User: The target is a ribosomal L7Ae/L30e/S12e/Gadd45 family protein from the DPANN group: MSVEDLKKIINENIIIGTDRVIKGLKNNKIKKVFLASNCKKQTKEDILHYAKLGKIQVVELNIPNEEVGIVCKKPFSISVIGY

The starting nanobody is: QVQLVETGGGLVQPGGSLRLSCTASGFTSNRYWSNWVRQAPGKGLEWLSGILERRDYIYYADSVKGRFTISRDNAKNTLYLQMNSLQPDDTAVYFCAKHPVNKDYSQNILALIKYWGQGTQVTVSS

Backbone model:
């Protein structure tokens, strides 16, 4: 389910990476956040903090960061995606 | 102790081909992306291609797509770069490089790289 939701948006203007997504959350430019299943604790806490302030949905995926990279068709691992 | 050793560089005429090899030793897991990176004289590092070791998932930079082919021989722990239609602008030191799968993308792929080979010189001269 959640991975299927991610697959639907990968061809749109997605934001990749913790710092960029947090910046987008602070500027109200993010509608939804996806987290890899093995997202580091501090990163997850930071994302949840800013997402709560903006009432933004955070979806925790059941795939690890290396698989998120593959789904997004990128040559690197990804823990945090904003839409 | 881990090591990456590139071979196969040399002098080639424009339009020619070369195949680079990178032998890995001392690595105890396949939890890496393997990459080719180059540095032309007087210029910065340029990422060319990567392969996810566990899944054989491959990616290319636009500048080399269609001309270069990355591959692996898992039995020999060797990474290859087949380079075709070489031009003078391809003259560079070519590096084999690895970045861990547990290190996430931040701003650029070169910042992820943990292990570098010594590099092999490719010269394309007209």

Where do they meet?

Expert: All structures and outcomes here are computed rather than measured, and numbering is sequential along each chain. The nanobody surrounds the target's Pro75–Phe76 loop with hydrophobic side chains. Arginines from CDR1 and CDR2 pair with Glu66 and Glu67 on a target helix, while CDR3 hydrogen-bonds to target Asn65, Ser77 and Ser79. This design is the first baseline.

User: What does Y105N/L112K do?

Expert: The predicted effect is neutral, so the baseline stays. In CDR3, Tyr105 lies against target Ile16 and Phe76 and pairs backbones with Ser77, while Leu112 also touches Phe76. Both replacements only graze the target, but new contacts, including binder Gln107 against target Ile16, may compensate.

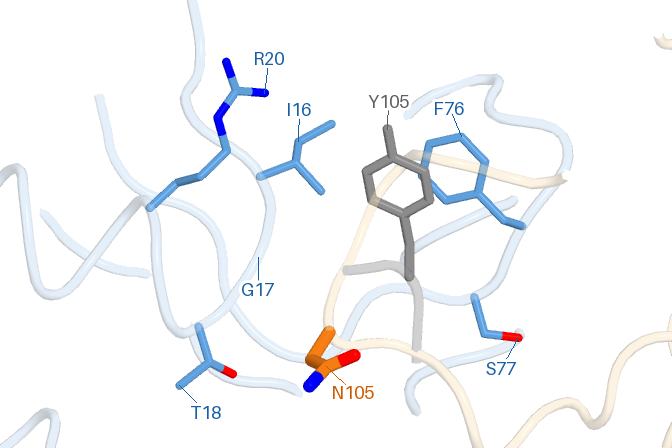
Y105N beside target Ile16, Phe76 and Ser77, with the old side chain gray, the new one orange and target residues blue. The close-ups each come from a single predicted structure, whose polar contacts are dashed; a bond that most other predictions lack is treated as absent in the text.

User: And W33D/L52Y?

Expert: This mutant has a strongly negative predicted effect. Trp33 in CDR1 normally covers target Pro75 and Phe76, and Leu52 in CDR2 meets target Ile70. No reliable pose emerges, so lost hydrophobic packing is only a possible cause.

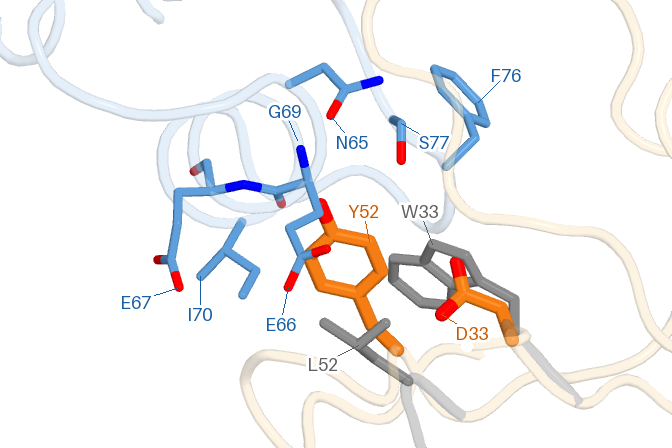
W33D/L52Y overlaid on the baseline pose, near target Glu66, Ile70 and Phe76.

User: What about W33T/Y105L?

Expert: Again the predicted effect is strongly negative. The substitutions remove aromatic rings flanking target Phe76, perhaps leaving it poorly covered, but the mutant cannot be placed with confidence.

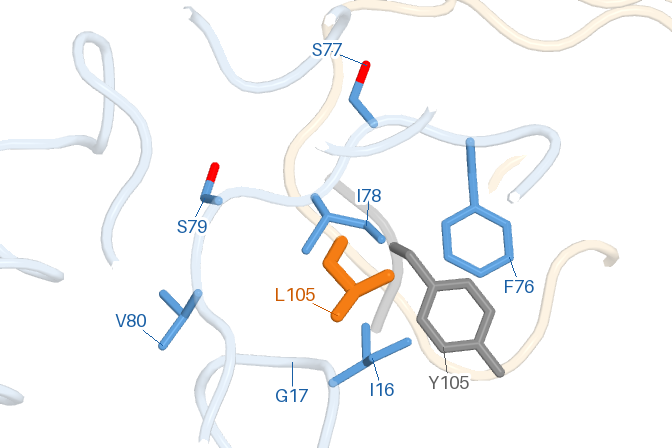
Y105L near target Ile16, Phe76 and Ser77.

User: How does R55K/Y57F fare?

Expert: It comes out about neutral and is not kept. In CDR2, Lys55 preserves the salt bridge to target Glu67 but leaves Ile70. Phe57 stays against target Ile70 but leaves Lys73. These conservative replacements seem to retain enough of the original chemistry.

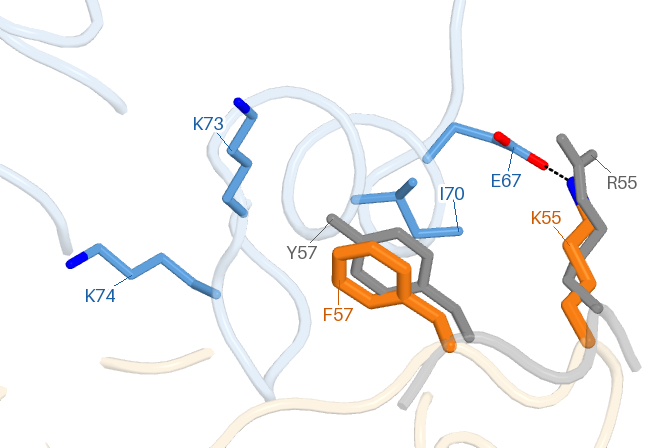
R55K/Y57F with target Glu67, Ile70 and Lys73.

User: And R55Y/V101N?

Expert: The predicted effect is negative. Binder Tyr55 trades the salt bridge with target Glu67 for a hydrogen bond and packing. Asn101 in CDR3 keeps its backbone bonds and adds a hydrogen bond to target Glu66, which loses its salt bridge to binder Arg31. Neutral partners may suit this acidic patch less well.

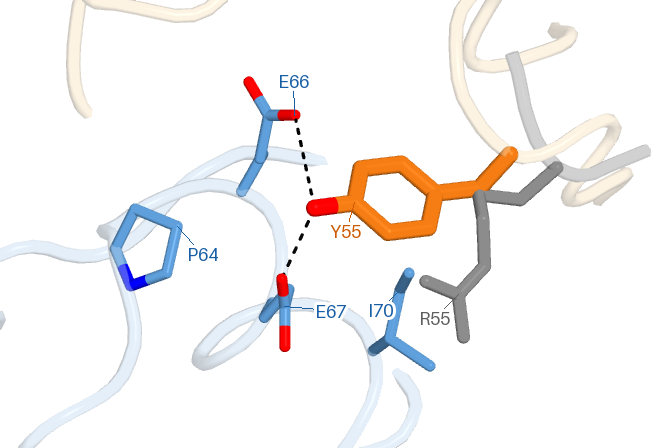
R55Y beside target Glu66, Glu67 and Ile70.

User: What happens with W33R/R54Q?

Expert: A large positive effect is predicted, making this the baseline. Binder Arg33 lies against target Pro75 and Phe76 as tryptophan does, and adds a hydrogen bond to Ser77. Gln54 gives up the salt bridge to target Glu66, but binder Arg55 takes it over. Binder Tyr59 and Asn102 gain hydrogen bonds to target Lys74 and Asn65, respectively. Arginine's long stem and polar tip plausibly suit the loop, though neither substitution is tested alone.

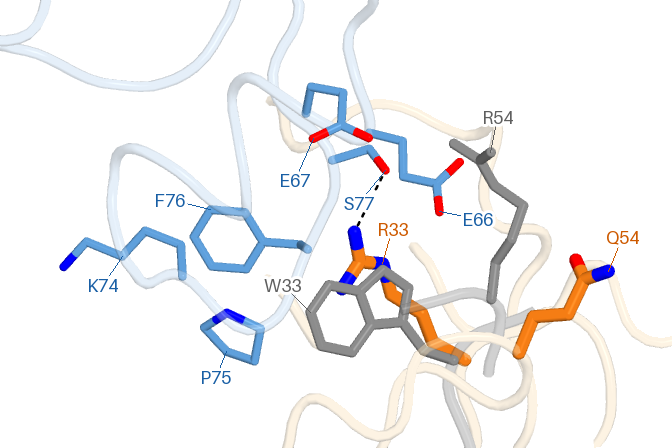
W33R/R54Q with target Glu66, Pro75, Phe76 and Ser77.

User: What about R55M/N102P?

Expert: Its predicted effect is strongly negative, with no dependable pose. Methionine cannot form Arg55's salt bridges to target Glu66 and Glu67, and proline may distort the CDR3 backbone where Asn102 bonds to target Asn65.

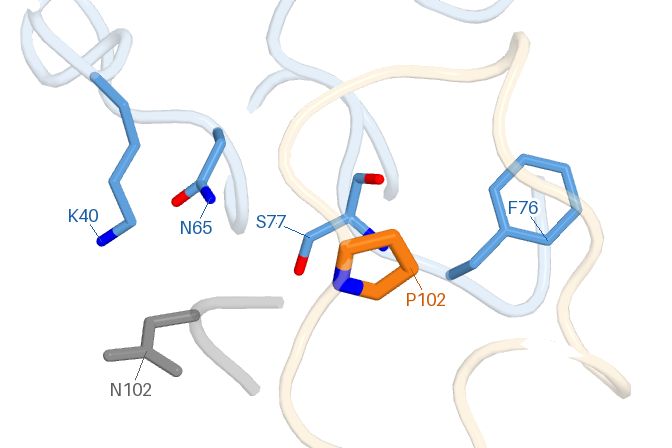
N102P overlaid on the baseline pose, near target Asn65 and Ser77.

User: And R33L/Y105F?

Expert: The prediction is a large negative effect. Binder Leu33 touches target Pro75 but loses Phe76 and Ser77. Phe105 keeps tyrosine's packing and backbone pairing, without the hydrogen bond to target Arg20. Binder Arg55 also loses target Glu66, and binder Ser106 loses target Asp19, so the cost may be spread across the interface.

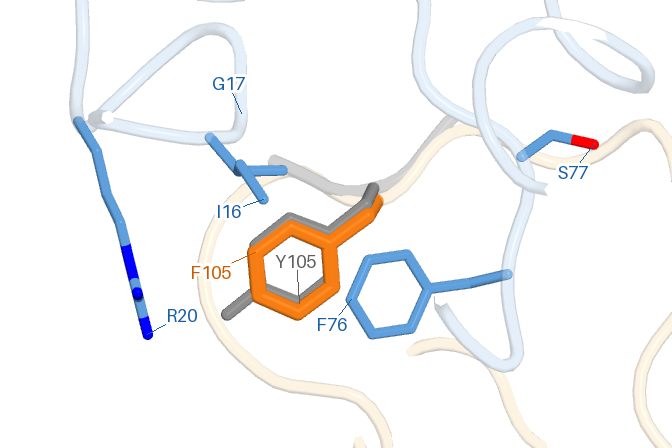
Y105F among target Ile16, Arg20 and Phe76.

User: How about H99A/I109P?

Expert: This is strongly negative in the predictions. In the baseline's CDR3, Ile109 rests on target Pro75 and Phe76, which His99 only brushes. Proline could reshape the loop, but the mutant's pose is too uncertain to tell.

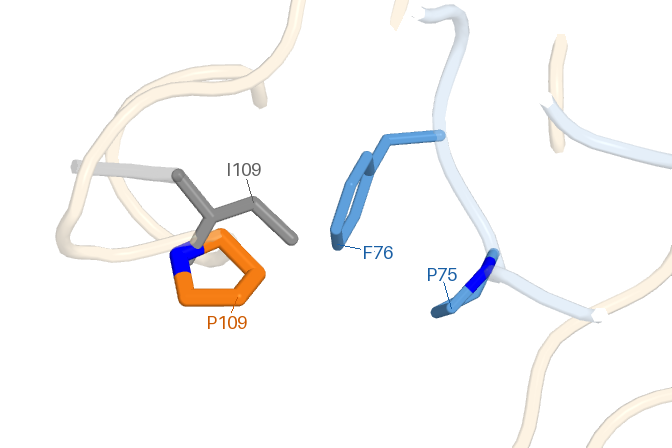
I109P beside target Pro75 and Phe76.

User: What does D56G/D104E do?

Expert: The predicted effect is positive, and both substitutions carry forward. Asp104 in CDR3 bonds to target Asn65 and Ser79. Glu104 leaves Asn65, keeps Ser79, and reaches target Thr43 and the Lys40 backbone. Its extra length may help, although Gly56 in CDR2, which like the aspartate makes no lasting contact, could contribute through loop shape.

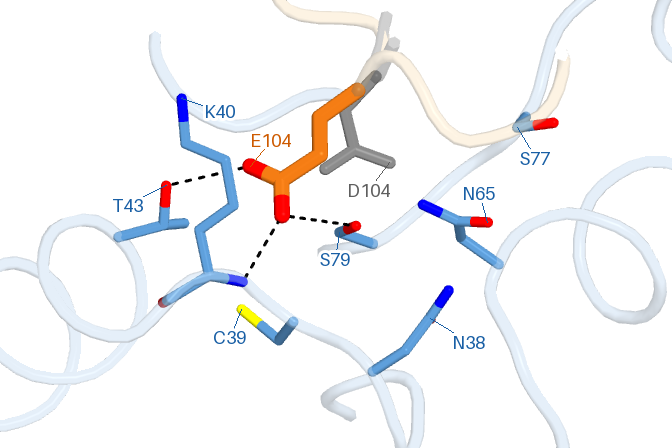
D104E with target Lys40, Thr43, Asn65 and Ser79.

User: And Y57I/K114D?

Expert: This mutant has a positive predicted effect and becomes the baseline. Binder Ile57 meets target Ile70 just as tyrosine does, and CDR3 position 114 has no stable contact either way. Binder Arg33 and Tyr59 lose packing against target Pro75 and Lys73, respectively. The contacts do not explain the gain.

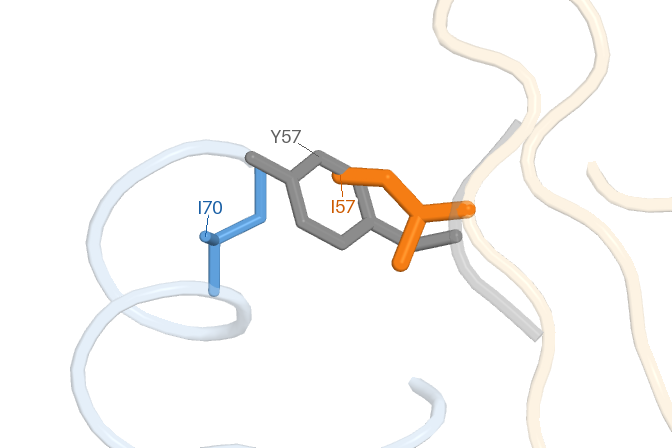
Y57I beside target Ile70.

User: What about V101Q/Y105S?

Expert: A strongly negative effect is predicted. Both binder positions keep their backbone bonds to target Ser77, but Gln101 loses packing against target Glu66, and Ser105 against target Ile16 and Gly17. Binder Glu104 also leaves target Lys40. Reduced packing may matter, though the neutral Y105N/L112K mutant suggests the ring is not always essential.

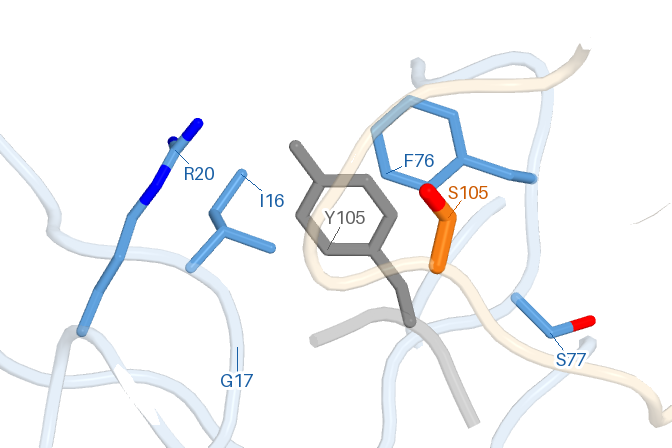
Y105S near target Ile16, Gly17 and Phe76.

User: How does L52Y/K103Y fare?

Expert: The predicted effect is large and negative. Binder Tyr52 gains a hydrogen bond to target Glu66 but loses leucine's contact with Ile70, while CDR3 position 103 stays marginal. Binder Asn102 and Glu104 lose their bonds to target Asn65 and Lys40, respectively, suggesting that the added bulk shifts CDR3.

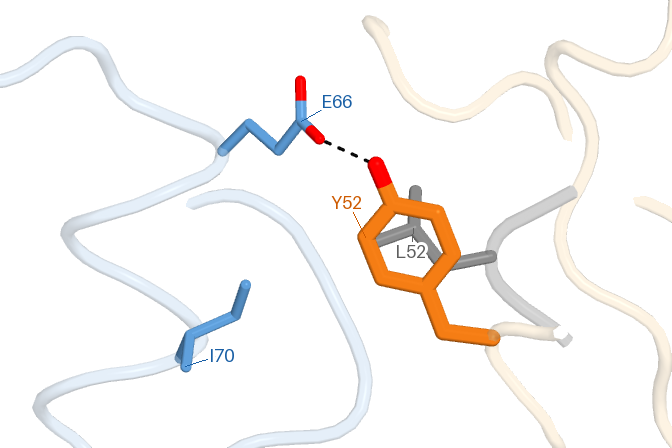
L52Y with target Glu66 and Ile70.

User: And Y59L/Y105E?

Expert: It too has a strongly negative predicted effect. Leu59 in CDR2 still packs against the target loop but lacks tyrosine's hydroxyl for bonding to the Lys74 backbone. Binder Glu105 keeps target Phe76 while losing Ile16, Gly17 and Ser77. Binder Arg33 also loses its Ser77 bond, and binder Leu52 leaves the target helix.

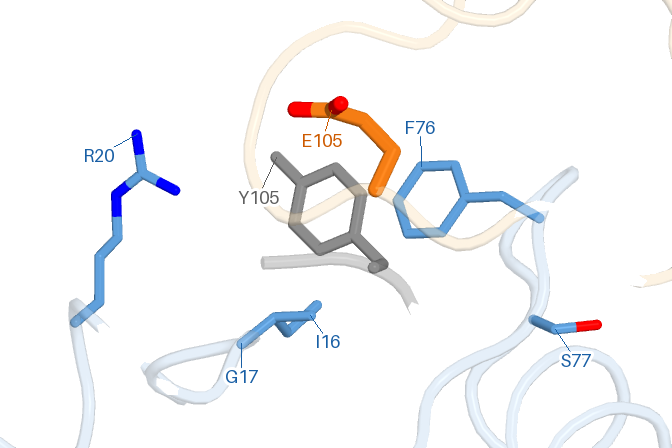
Y105E near target Ile16, Phe76 and Ser77.

User: What happens with R55Y/E104Y?

Expert: The effect is predicted to be strongly negative, and no convincing pose forms. The binder gives up the charge that pairs with target Glu67 and the carboxylate that sits among target Lys40, Thr43 and Ser79. Either loss could be responsible.

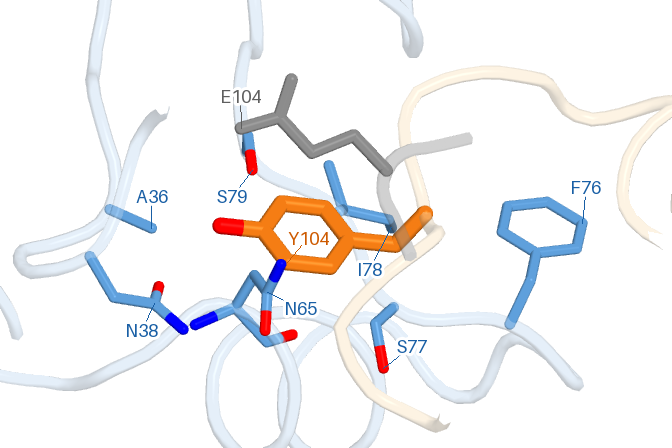
E104Y overlaid on the baseline pose, near target Asn38, Asn65 and Ser79.

User: And S106Y/L112V?

Expert: Here the predicted effect is strongly negative. In CDR3, Tyr106 still contacts target Asp19 but lacks serine's bond to its backbone, and the shorter Val112 no longer reaches target Phe76. Binder Glu104 also loses target Lys40 and Thr43, hinting at a wider loop shift.

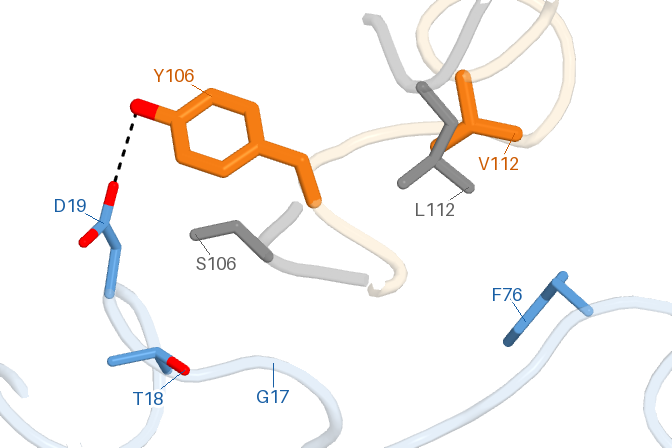
S106Y/L112V with target Asp19 and Phe76.

User: Which design ranks highest overall?

Expert: The one carrying W33R/R54Q/D56G/Y57I/D104E/K114D, with a large positive predicted effect relative to the start: QVQLVETGGGLVQPGGSLRLSCTASGFTSNRYRSNWVRQAPGKGLEWLSGILEQRGIIYYADSVKGRFTISRDNAKNTLYLQMNSLQPDDTAVYFCAKHPVNKEYSQNILALIDYWGQGTQVTVSS

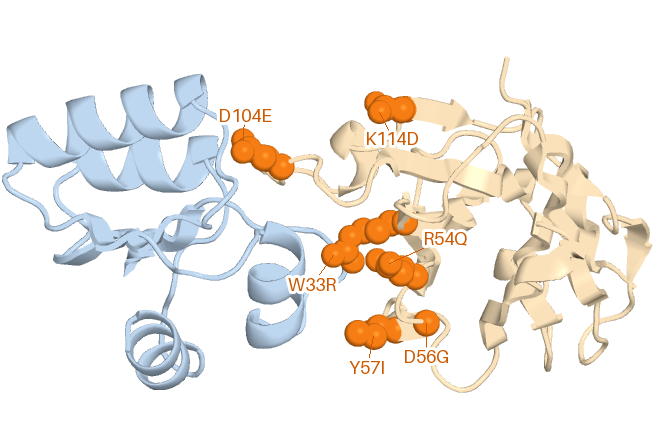
The final complex, with the target pale blue, the binder pale orange and side chains that differ from the start as orange spheres.

User: What does this target want from a binder?

Expert: The predictions favor hydrophobic cover for target Pro75 and Phe76 from binder Trp47, Ile109 and Leu112, alongside Arg33 and Tyr59, which both pack and hydrogen-bond. On the target helix, they favor positive charges at binder positions 31 and 55 facing Glu66 and Glu67, with aliphatic side chains at 52 and 57 against Ile70.

In CDR3, the favored design bonds to target Ser77 through the backbones of Val101 and Tyr105. It also has a long acidic side chain at 104 reaching target Lys40, Thr43 and Ser79, and a small polar one at 106 for target Asp19.

The predictions disfavor mutants with shorter side chains at binder position 33, neutral ones at 55, tyrosine at 52, 104 or 106, or proline at 102 or 109. Because the substitutions come in pairs, each single-position preference remains an inference.